The chemical problem at this site is to cover a patch of hydrophobic and aromatic side chains while satisfying the exposed strand backbone and acidic residues around it. The target is a Cro/CI family transcriptional regulator of prophage MuSo1, from an unclassified Marinomonas, and the binder is a nanobody. All structures and binding outcomes here are computed, not measured.

Target, possibly a single domain: MTLDSNSRDIAMYARGDSMEPTIYSGDSLVIDKTMSSVTSDGGIYVINYDGELFVQRVQKQFHGTVEITSDNKNYGDIVIPSSDLNTLRIIGRVVWSGHPMI

Starting nanobody: QVQLQESGGGLVQAGDSLRLSCAASGRTLSNYWMGWFRQAPGKEREFVAASRGPTKYADSVKGRFTISRNNAKNTVYLQMNSLKPEDTAVYYCVATDKKLGLGRWQPEDFDYWGQGTQVTVSS

Backbone model:
């Protein structure tokens, strides 16, 4: 996996278990920072929520609300109304994930 | 010096609806998370739902329970639809001004607790 300096991609490692079984702690992630708008189809994003960084599934809903979900169902889901979206900043979309096999 | 008082618990049949209320006193909680934990007999306390603008639900109640607030009355509500026997528990109103993030929320994250109201769902 290589970064293209002209594509605005970044690489990082996942921490925690909130996205299991889709993403495991220690997985490598490639983030496309040009994809900073959430769509109605949703996707996995790196987000800043209330000052902290997370990797979560994010989906735009009706009336400008945004749902943040964890693929690990032990975590619960958060719905943010349009009036509170200032607490949420989308860093970019996760476009690749992988882990070492050894 | 925050006090939380639950109301609206009771005995209902499976499939019924019930609405819990929690009135806060001592200070205005408009910027607090307010919500609910529950404890079934012999089990640990578990998170149910909370609101501070954003809302959060445990997976087990999502789609069936709805949390709402009236900040002018310093009150949070839990509308519980499609109740099941496994929803039987003491429901505790909770509140905190802590920044909780997106992790799993534990009883220790909430500073203020009500006395609880019993909800019993018969089959």
């Amino acid at each position: 996996m290589t970064l293209d300096s002209n594509s605005r991609d970044i690489a990082m490692y996942a921490r925690g278990d909130s996205m299991e079984p889709t993403i495991y702690s220690g997985d490598s992630l490639v983030i496309d920072k040009t994809m900073s708008s959430v769509t109605s189809d949703g996707g996995i994003y790196v987000i800043n929520y209330d000052g902290e960084l997370f990797v979560q599934r994010v989906q735009k809903q009706f009336h400008g609300t945004v749902e943040i979900t964890s693929d690990n169902k032990n975590y619960g889901d958060i719905v943010i109304p349009s009036s509170d979206l200032n607490t949420l900043r989308i860093i970019g979309r996760v476009v690749w994930s992988g882990h070492p096999m050894i | 010096q925050v006090q939380l008082q639950e109301s609206g618990g009771g005995l209902v049949q499976a499939g019924d609806s019930l609405r819990l209320s929690c009135a806060a006193s001592g200070r205005t909680l408009s910027n607090y998370w307010m919500g609910w934990f529950r404890q079934a007999p012999g089990k640990e306390r578990e998170f149910v739902a909370a609101s501070r603008g954003p809302t959060k639900y445990a997976d087990s109640v999502k789609g069936r329970f709805t949390i709402s607030r009236n900040n002018a009355k310093n009150t949070v509500y839990l509308q519980m639809n499609s109740l099941k026997p496994e929803d039987t528990a003491v429901y505790y109103c909770v509140a905190t001004d802590k920044k909780l993030g997106l992790g799993r929320w534990q009883p220790e994250d909430f500073d203020y607790w009500g006395q609880g109201t019993q909800v019993t769902v018969s089959s």

Numbering runs sequentially along each chain, with no antibody scheme. In the starting model, CDR2 pairs with the target backbone at Asp77 and Val79, while CDR3 sets Leu102 against the target's Tyr49, Phe54 and Ile78. Each mutant is made from the current lead and compared with it.

### Pro54Val + Arg104His

In this binder, Pro54Val + Arg104His sharply reduces predicted binding. Pro54 rests against target Asp84, while Arg104 forms a salt bridge with target Asp17 and lies against Asn74 and Tyr75. The mutant cannot be placed reliably, so its contacts cannot tell us which mutation is responsible.

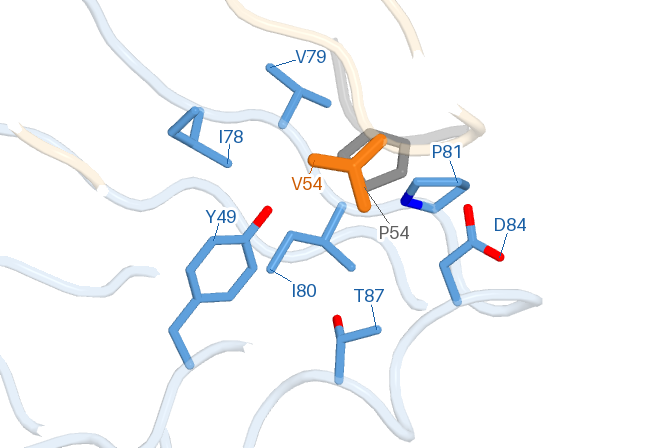
Pro54Val, with the old side chain gray, the new one orange, and target residues including Ile80, Pro81 and Asp84 blue. Here and below, any dashes link polar atoms that lie close in one sampled model; the discussion ignores those that don't recur across predictions.

### Lys56Tyr + Arg104Asn

Lys56Tyr + Arg104Asn sends predicted binding down against the current lead. Lys56 hydrogen-bonds to the backbone of target Tyr75 and lies across Gly76 and Ile78. A rigid ring may fit poorly there, and asparagine lacks the reach and charge of Arg104, but there is no dependable model to check either idea.

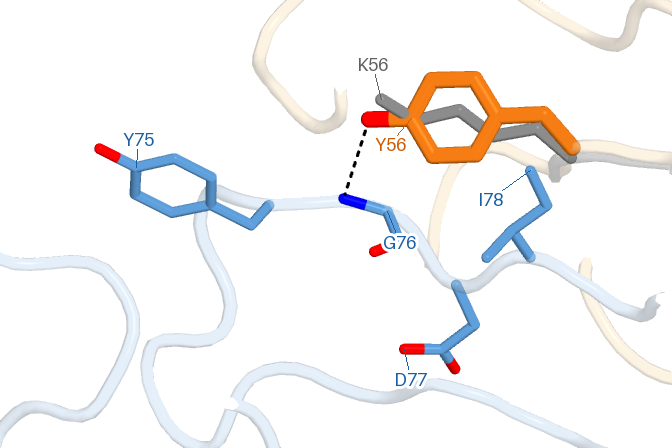
Lys56Tyr beside target Tyr75, Gly76, Asp77 and Ile78.

### Thr55Leu + Trp105Val

Thr55Leu + Trp105Val is worth a look, because it impairs modelled binding. Thr55 pairs backbone to backbone with target Val79, and Trp105 only grazes target Ile78. Leucine could in principle keep that backbone bond, yet the mutant's placement is uncertain. These contacts do not explain the loss.

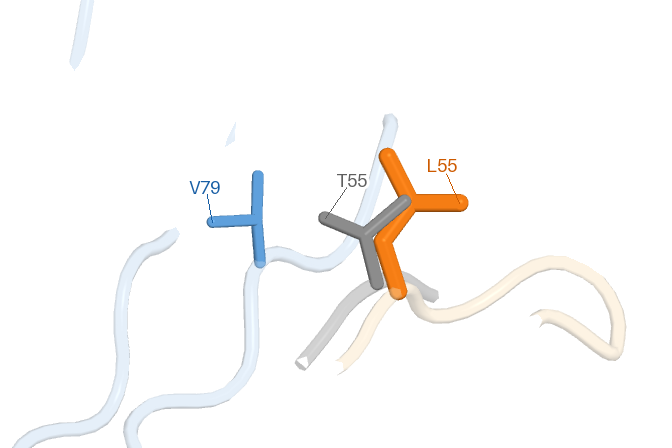
Thr55Leu next to target Val79.

### Gly53Phe + Gly101Thr

Here Gly53Phe + Gly101Thr greatly weakens predicted binding, leaving no trustworthy pose. Gly53 brushes target Pro81 and Asp84, and Gly101 brushes target Phe54 and Ile78. Glycine permits tight turns and close approach, so adding side chains may crowd the interface or distort either loop.

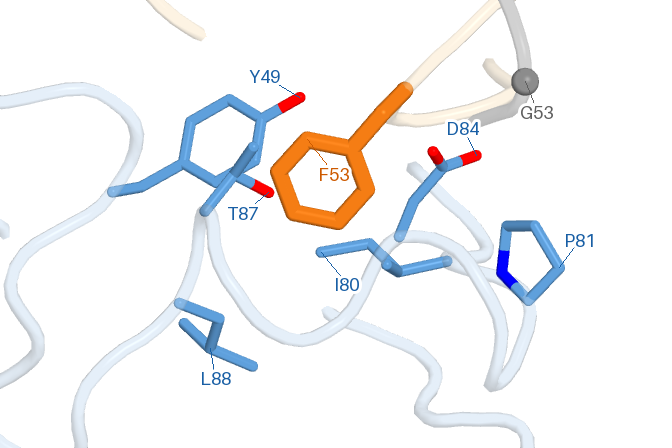
Gly53Phe laid onto the earlier pose, near target Tyr49, Pro81 and Asp84.

### Pro54Tyr + Arg104Trp

With Pro54Tyr + Arg104Trp, computed binding falls below the current lead. Bulky aromatics replace the proline against target Asp84 and the arginine paired with target Asp17. Their size may be the trouble, though the complex is too uncertain to show it.

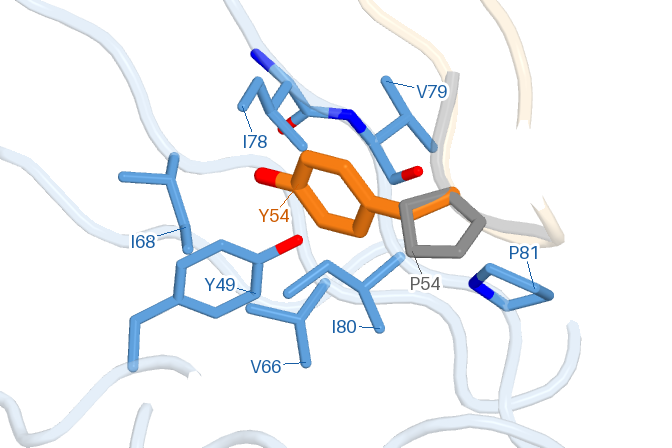
Pro54Tyr overlaid on the earlier pose, among target Tyr49, Ile78, Ile80 and Pro81.

### Arg52Gln + Leu102Phe

Arg52Gln + Leu102Phe deserves attention because it badly impairs predicted binding. Arg52 forms a salt bridge with target Asp50, and Leu102 nestles among target Tyr49, Phe54 and Ile78. Glutamine removes the charge, and phenylalanine may overfill the hydrophobic patch. No reliable pose emerges, and either change could be responsible.

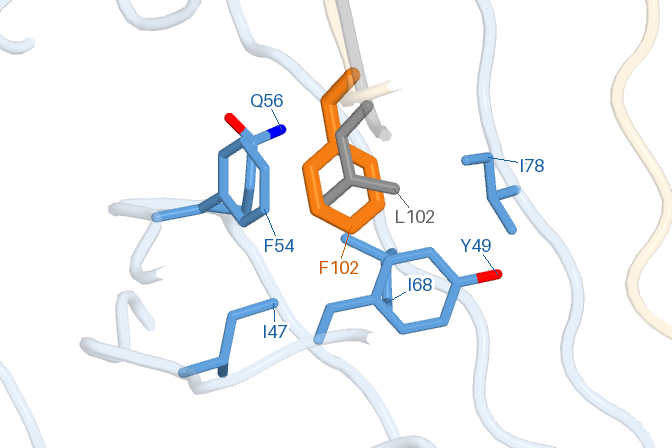
Leu102Phe facing target Tyr49, Phe54, Ile68 and Ile78.

### Asp59Gln + Gly103Asn

In this nanobody, Asp59Gln + Gly103Asn boosts predicted binding. Asp59 leans on target Lys73 but puts its negative charge near target Asp77. Gln59 keeps the lysine contact and presumably relieves the repulsion. Asn103 lightly touches target Glu52, Phe54 and Tyr75, where glycine reaches only Tyr75.

Elsewhere, binder Trp33 and Pro54 settle onto target Ile78, and the proline also meets Pro81. Binder Lys56 loses its hydrogen bond to the target, and Arg104 leaves target Asn74. Neither mutation is isolated, and both go forward in the new lead.

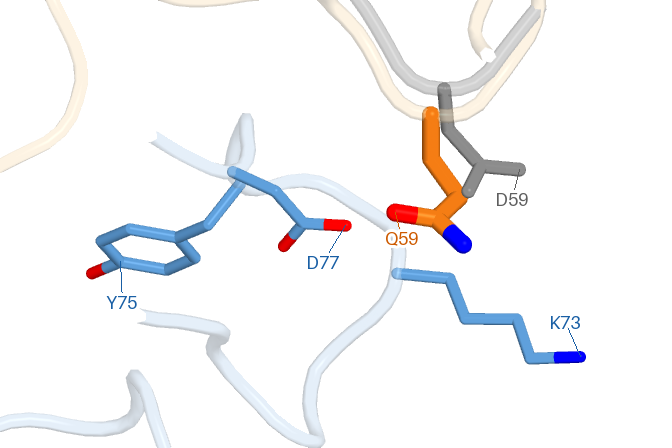
Asp59Gln with target Lys73, Tyr75 and Asp77.

### Tyr57Trp + Arg104Lys

Tyr57Trp + Arg104Lys leaves modelled binding about level with the current lead. Trp57 keeps the backbone bond to target Asp77 and adds contact with Val79. Lys104 gives up the salt bridge to target Asp17 but lies against Asn74 and Tyr75. The changes may each be neutral, or they may cancel. The pair is not kept.

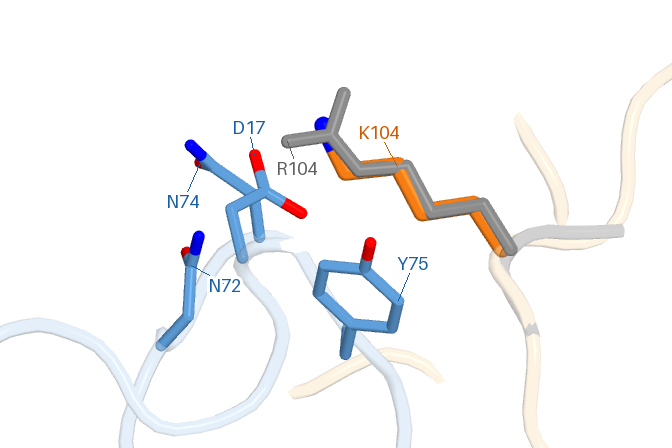
Arg104Lys near target Asp17, Asn74 and Tyr75.

### Lys56Leu + Tyr57Trp

Lys56Leu + Tyr57Trp is worth noting because it improves predicted binding. Where lysine touches target Gly76 and Ile78, Leu56 contacts just Ile78, a natural hydrophobic partner. Trp57 retains the backbone bond to target Asp77. Binder Trp105 now rests on target Gly76 and Ile78, while binder Trp33 and Pro54 lose their recently gained contacts.

Leucine is a tempting explanation, but Tyr57Trp had a different partner in the previous mutant, so its share is unknown. This pair joins the current lead.

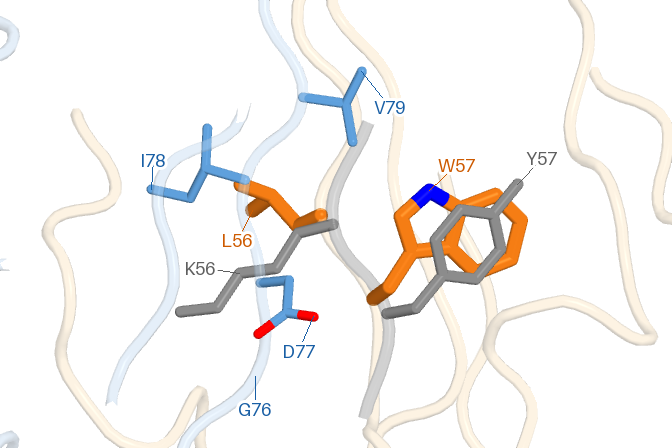
Lys56Leu + Tyr57Trp along target Gly76, Asp77, Ile78 and Val79.

### Asn103Pro + Arg104Ala

On this background, Asn103Pro + Arg104Ala reduces computed binding. Asn103 merely skims target Tyr75, whereas Pro103 contacts target Ser18 and Tyr75 and makes a backbone bond with Gly76. Ala104, however, keeps only target Tyr75, losing Asp17 and Asn74. Binder Gln59 also loses a hydrogen bond that it makes to the target's Tyr75 backbone in the lead. The losses apparently outweigh the gains.

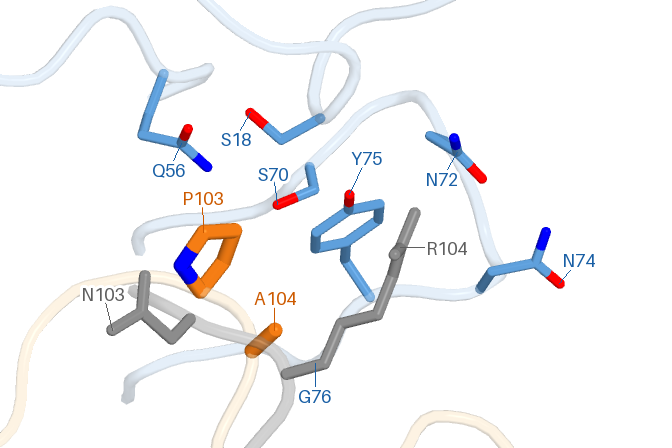
Asn103Pro + Arg104Ala around target Ser18, Asn74, Tyr75 and Gly76.

### Arg52Phe + Leu56Ile

Arg52Phe + Leu56Ile takes predicted binding far below the current lead. Phenylalanine cannot replace the salt bridge to target Asp50, and isoleucine branches closer to the backbone than leucine, which may change the fit against target Ile78. Without a credible pose, both explanations remain guesses.

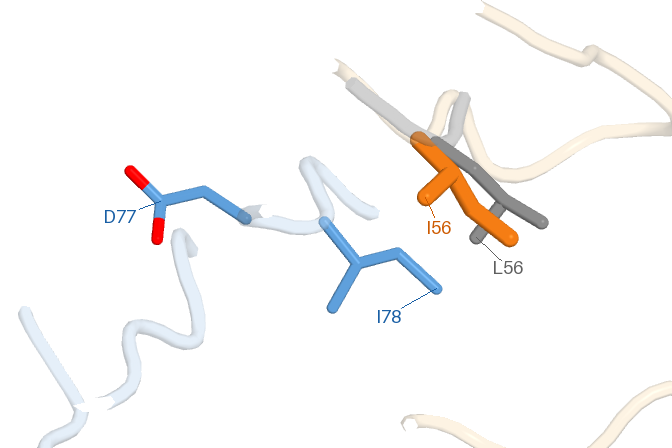
Leu56Ile beside target Asp77 and Ile78.

### Arg104Lys + Trp105Ile

Arg104Lys + Trp105Ile merits a look because it weakens modelled binding. Lys104 holds target Tyr75 but loses Asp17 and Asn74. Ile105 makes no lasting contact where tryptophan covers target Gly76 and Ile78. Binder Pro54 picks up target Ile78, but Gln59 again loses its bond to the target's Tyr75 backbone. Since Arg104Lys was tolerated in an earlier pair, suspicion leans toward the missing tryptophan, without proof.

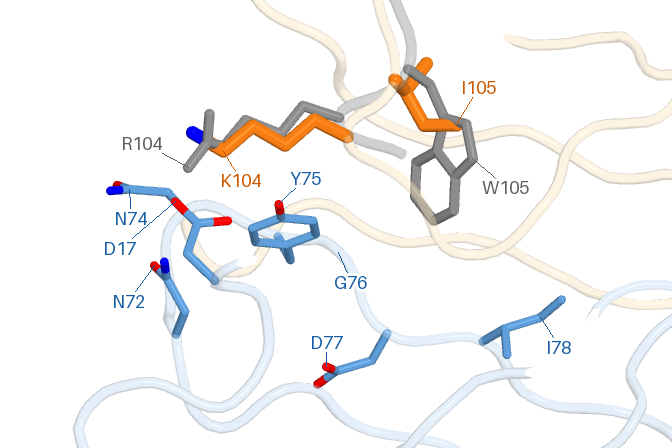
Arg104Lys + Trp105Ile with target Asp17, Tyr75, Gly76 and Ile78.

### Arg52Lys + Pro54Met

In this binder, Arg52Lys + Pro54Met cuts predicted binding steeply. Lys52 keeps the positive charge yet loses target Asp50 and only grazes Asp84. Pro54 sits on target Ile80 and Asp84, while Met54 contacts target Tyr49 and Ile80 and hydrogen-bonds to Asp84 through its backbone. Binder Arg104 also loses its salt bridge to target Asp17, suggesting a disturbance beyond CDR2.

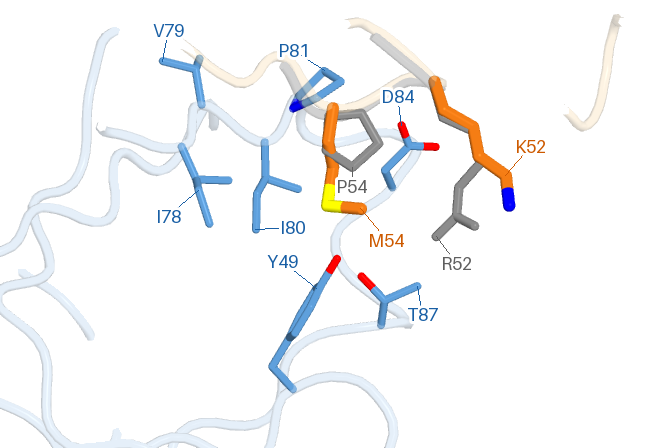
Arg52Lys + Pro54Met near target Tyr49, Ile80 and Asp84.

### Arg52Tyr + Arg104Leu

With Arg52Tyr + Arg104Leu, expected binding drops far beneath the current lead. Neutral side chains replace the arginines paired with target Asp50 and Asp17. Removing both charges may weaken attraction to this acidic surface, although the mutant has no convincing placement to inspect.

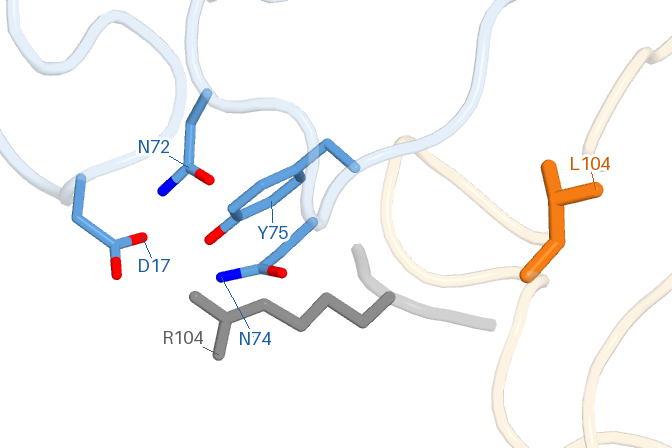
Arg104Leu superimposed on the earlier pose, near target Asp17, Asn74 and Tyr75.

### Thr55Ser + Arg104His

Thr55Ser + Arg104His is worth examining because it improves predicted binding. Ser55 preserves the backbone bond to target Val79, and His104 stays on target Tyr75 while giving up Asp17 and Asn74. Binder Arg52 loses its salt bridge too, and Trp105 leaves target Ile78.

In exchange, binder Pro54 gains target Ile78, and binder Gln59 adds hydrogen bonds to target Lys73 and the Ser70 backbone. The interface may be seating itself more snugly. Arg104His fared badly alongside Pro54Val, so its partner mutation or the background seems to matter. Both mutations carry forward.

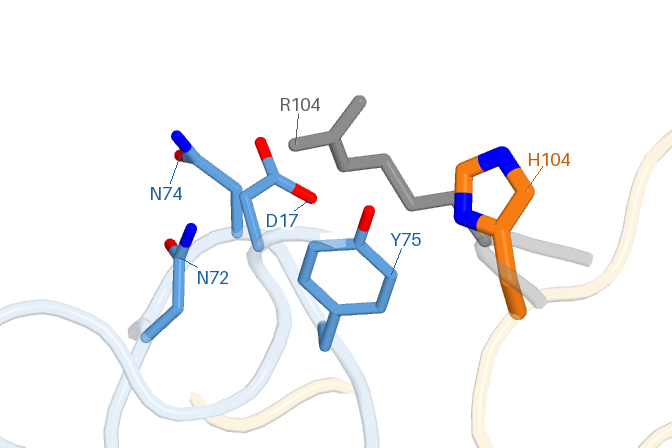
Arg104His beside target Asp17, Asn74 and Tyr75.

### Asp97Asn + Gln106Glu

Here Asp97Asn + Gln106Glu does not appreciably alter computed binding. Neither CDR3 position touches the target consistently, before or after, which probably explains the indifference. The current lead stands.

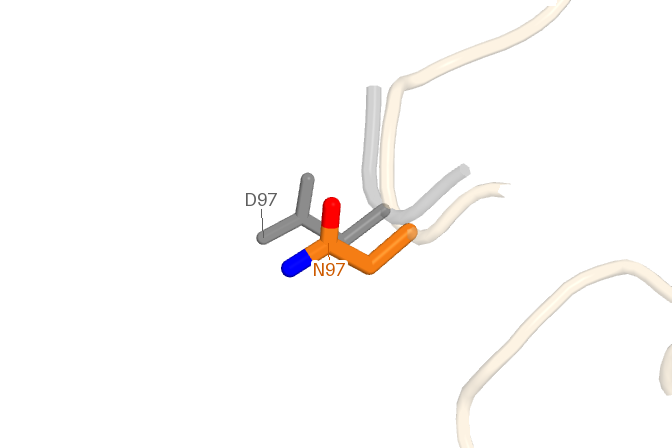
Asp97Asn, with no target residue close enough to draw.

### What this target wants

The best design overall carries Thr55Ser + Lys56Leu + Tyr57Trp + Asp59Gln + Gly103Asn + Arg104His. Its predicted binding is far better than the starting nanobody's, and its interface is modelled with confidence.

Final sequence: QVQLQESGGGLVQAGDSLRLSCAASGRTLSNYWMGWFRQAPGKEREFVAASRGPSLWAQSVKGRFTISRNNAKNTVYLQMNSLKPEDTAVYYCVATDKKLGLNHWQPEDFDYWGQGTQVTVSS

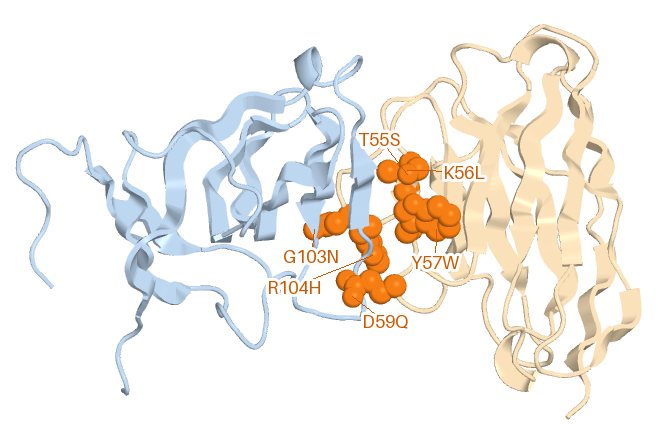
The final complex, with the target pale blue, the binder pale orange, and side chains that differ from the start as orange spheres.

The predictions favor a CDR2 that pairs with the target strand, using the backbones of Ser55 and Trp57 against target Val79 and Asp77. Binder Pro54, Leu56 and Leu102 supply nonpolar cover for target Ile78, with Leu102 also reaching target Tyr49 and Phe54. Rings suit the neighboring loop, with binder His104 on target Tyr75 and binder Trp105 on target Gly76.

For the polar surface, they favor neutral amides at binder positions 59 and 103. The first hydrogen-bonds to target Lys73, Asp77 and nearby backbone, and the second to target Gln56, Ser70 and the Gly76 backbone. Framework Lys62 provides a positive partner for target Glu67 and Asp77.

They argue against an acid at binder position 59, bulk at 53, 54, 101 or 102, and a smaller aliphatic residue at 105, though all of this rests on paired mutations. They also favor keeping Arg52, since every mutant replacing it fares far worse, even though its salt bridge is absent from the final model. The salt bridge from position 104 to target Asp17 appears dispensable.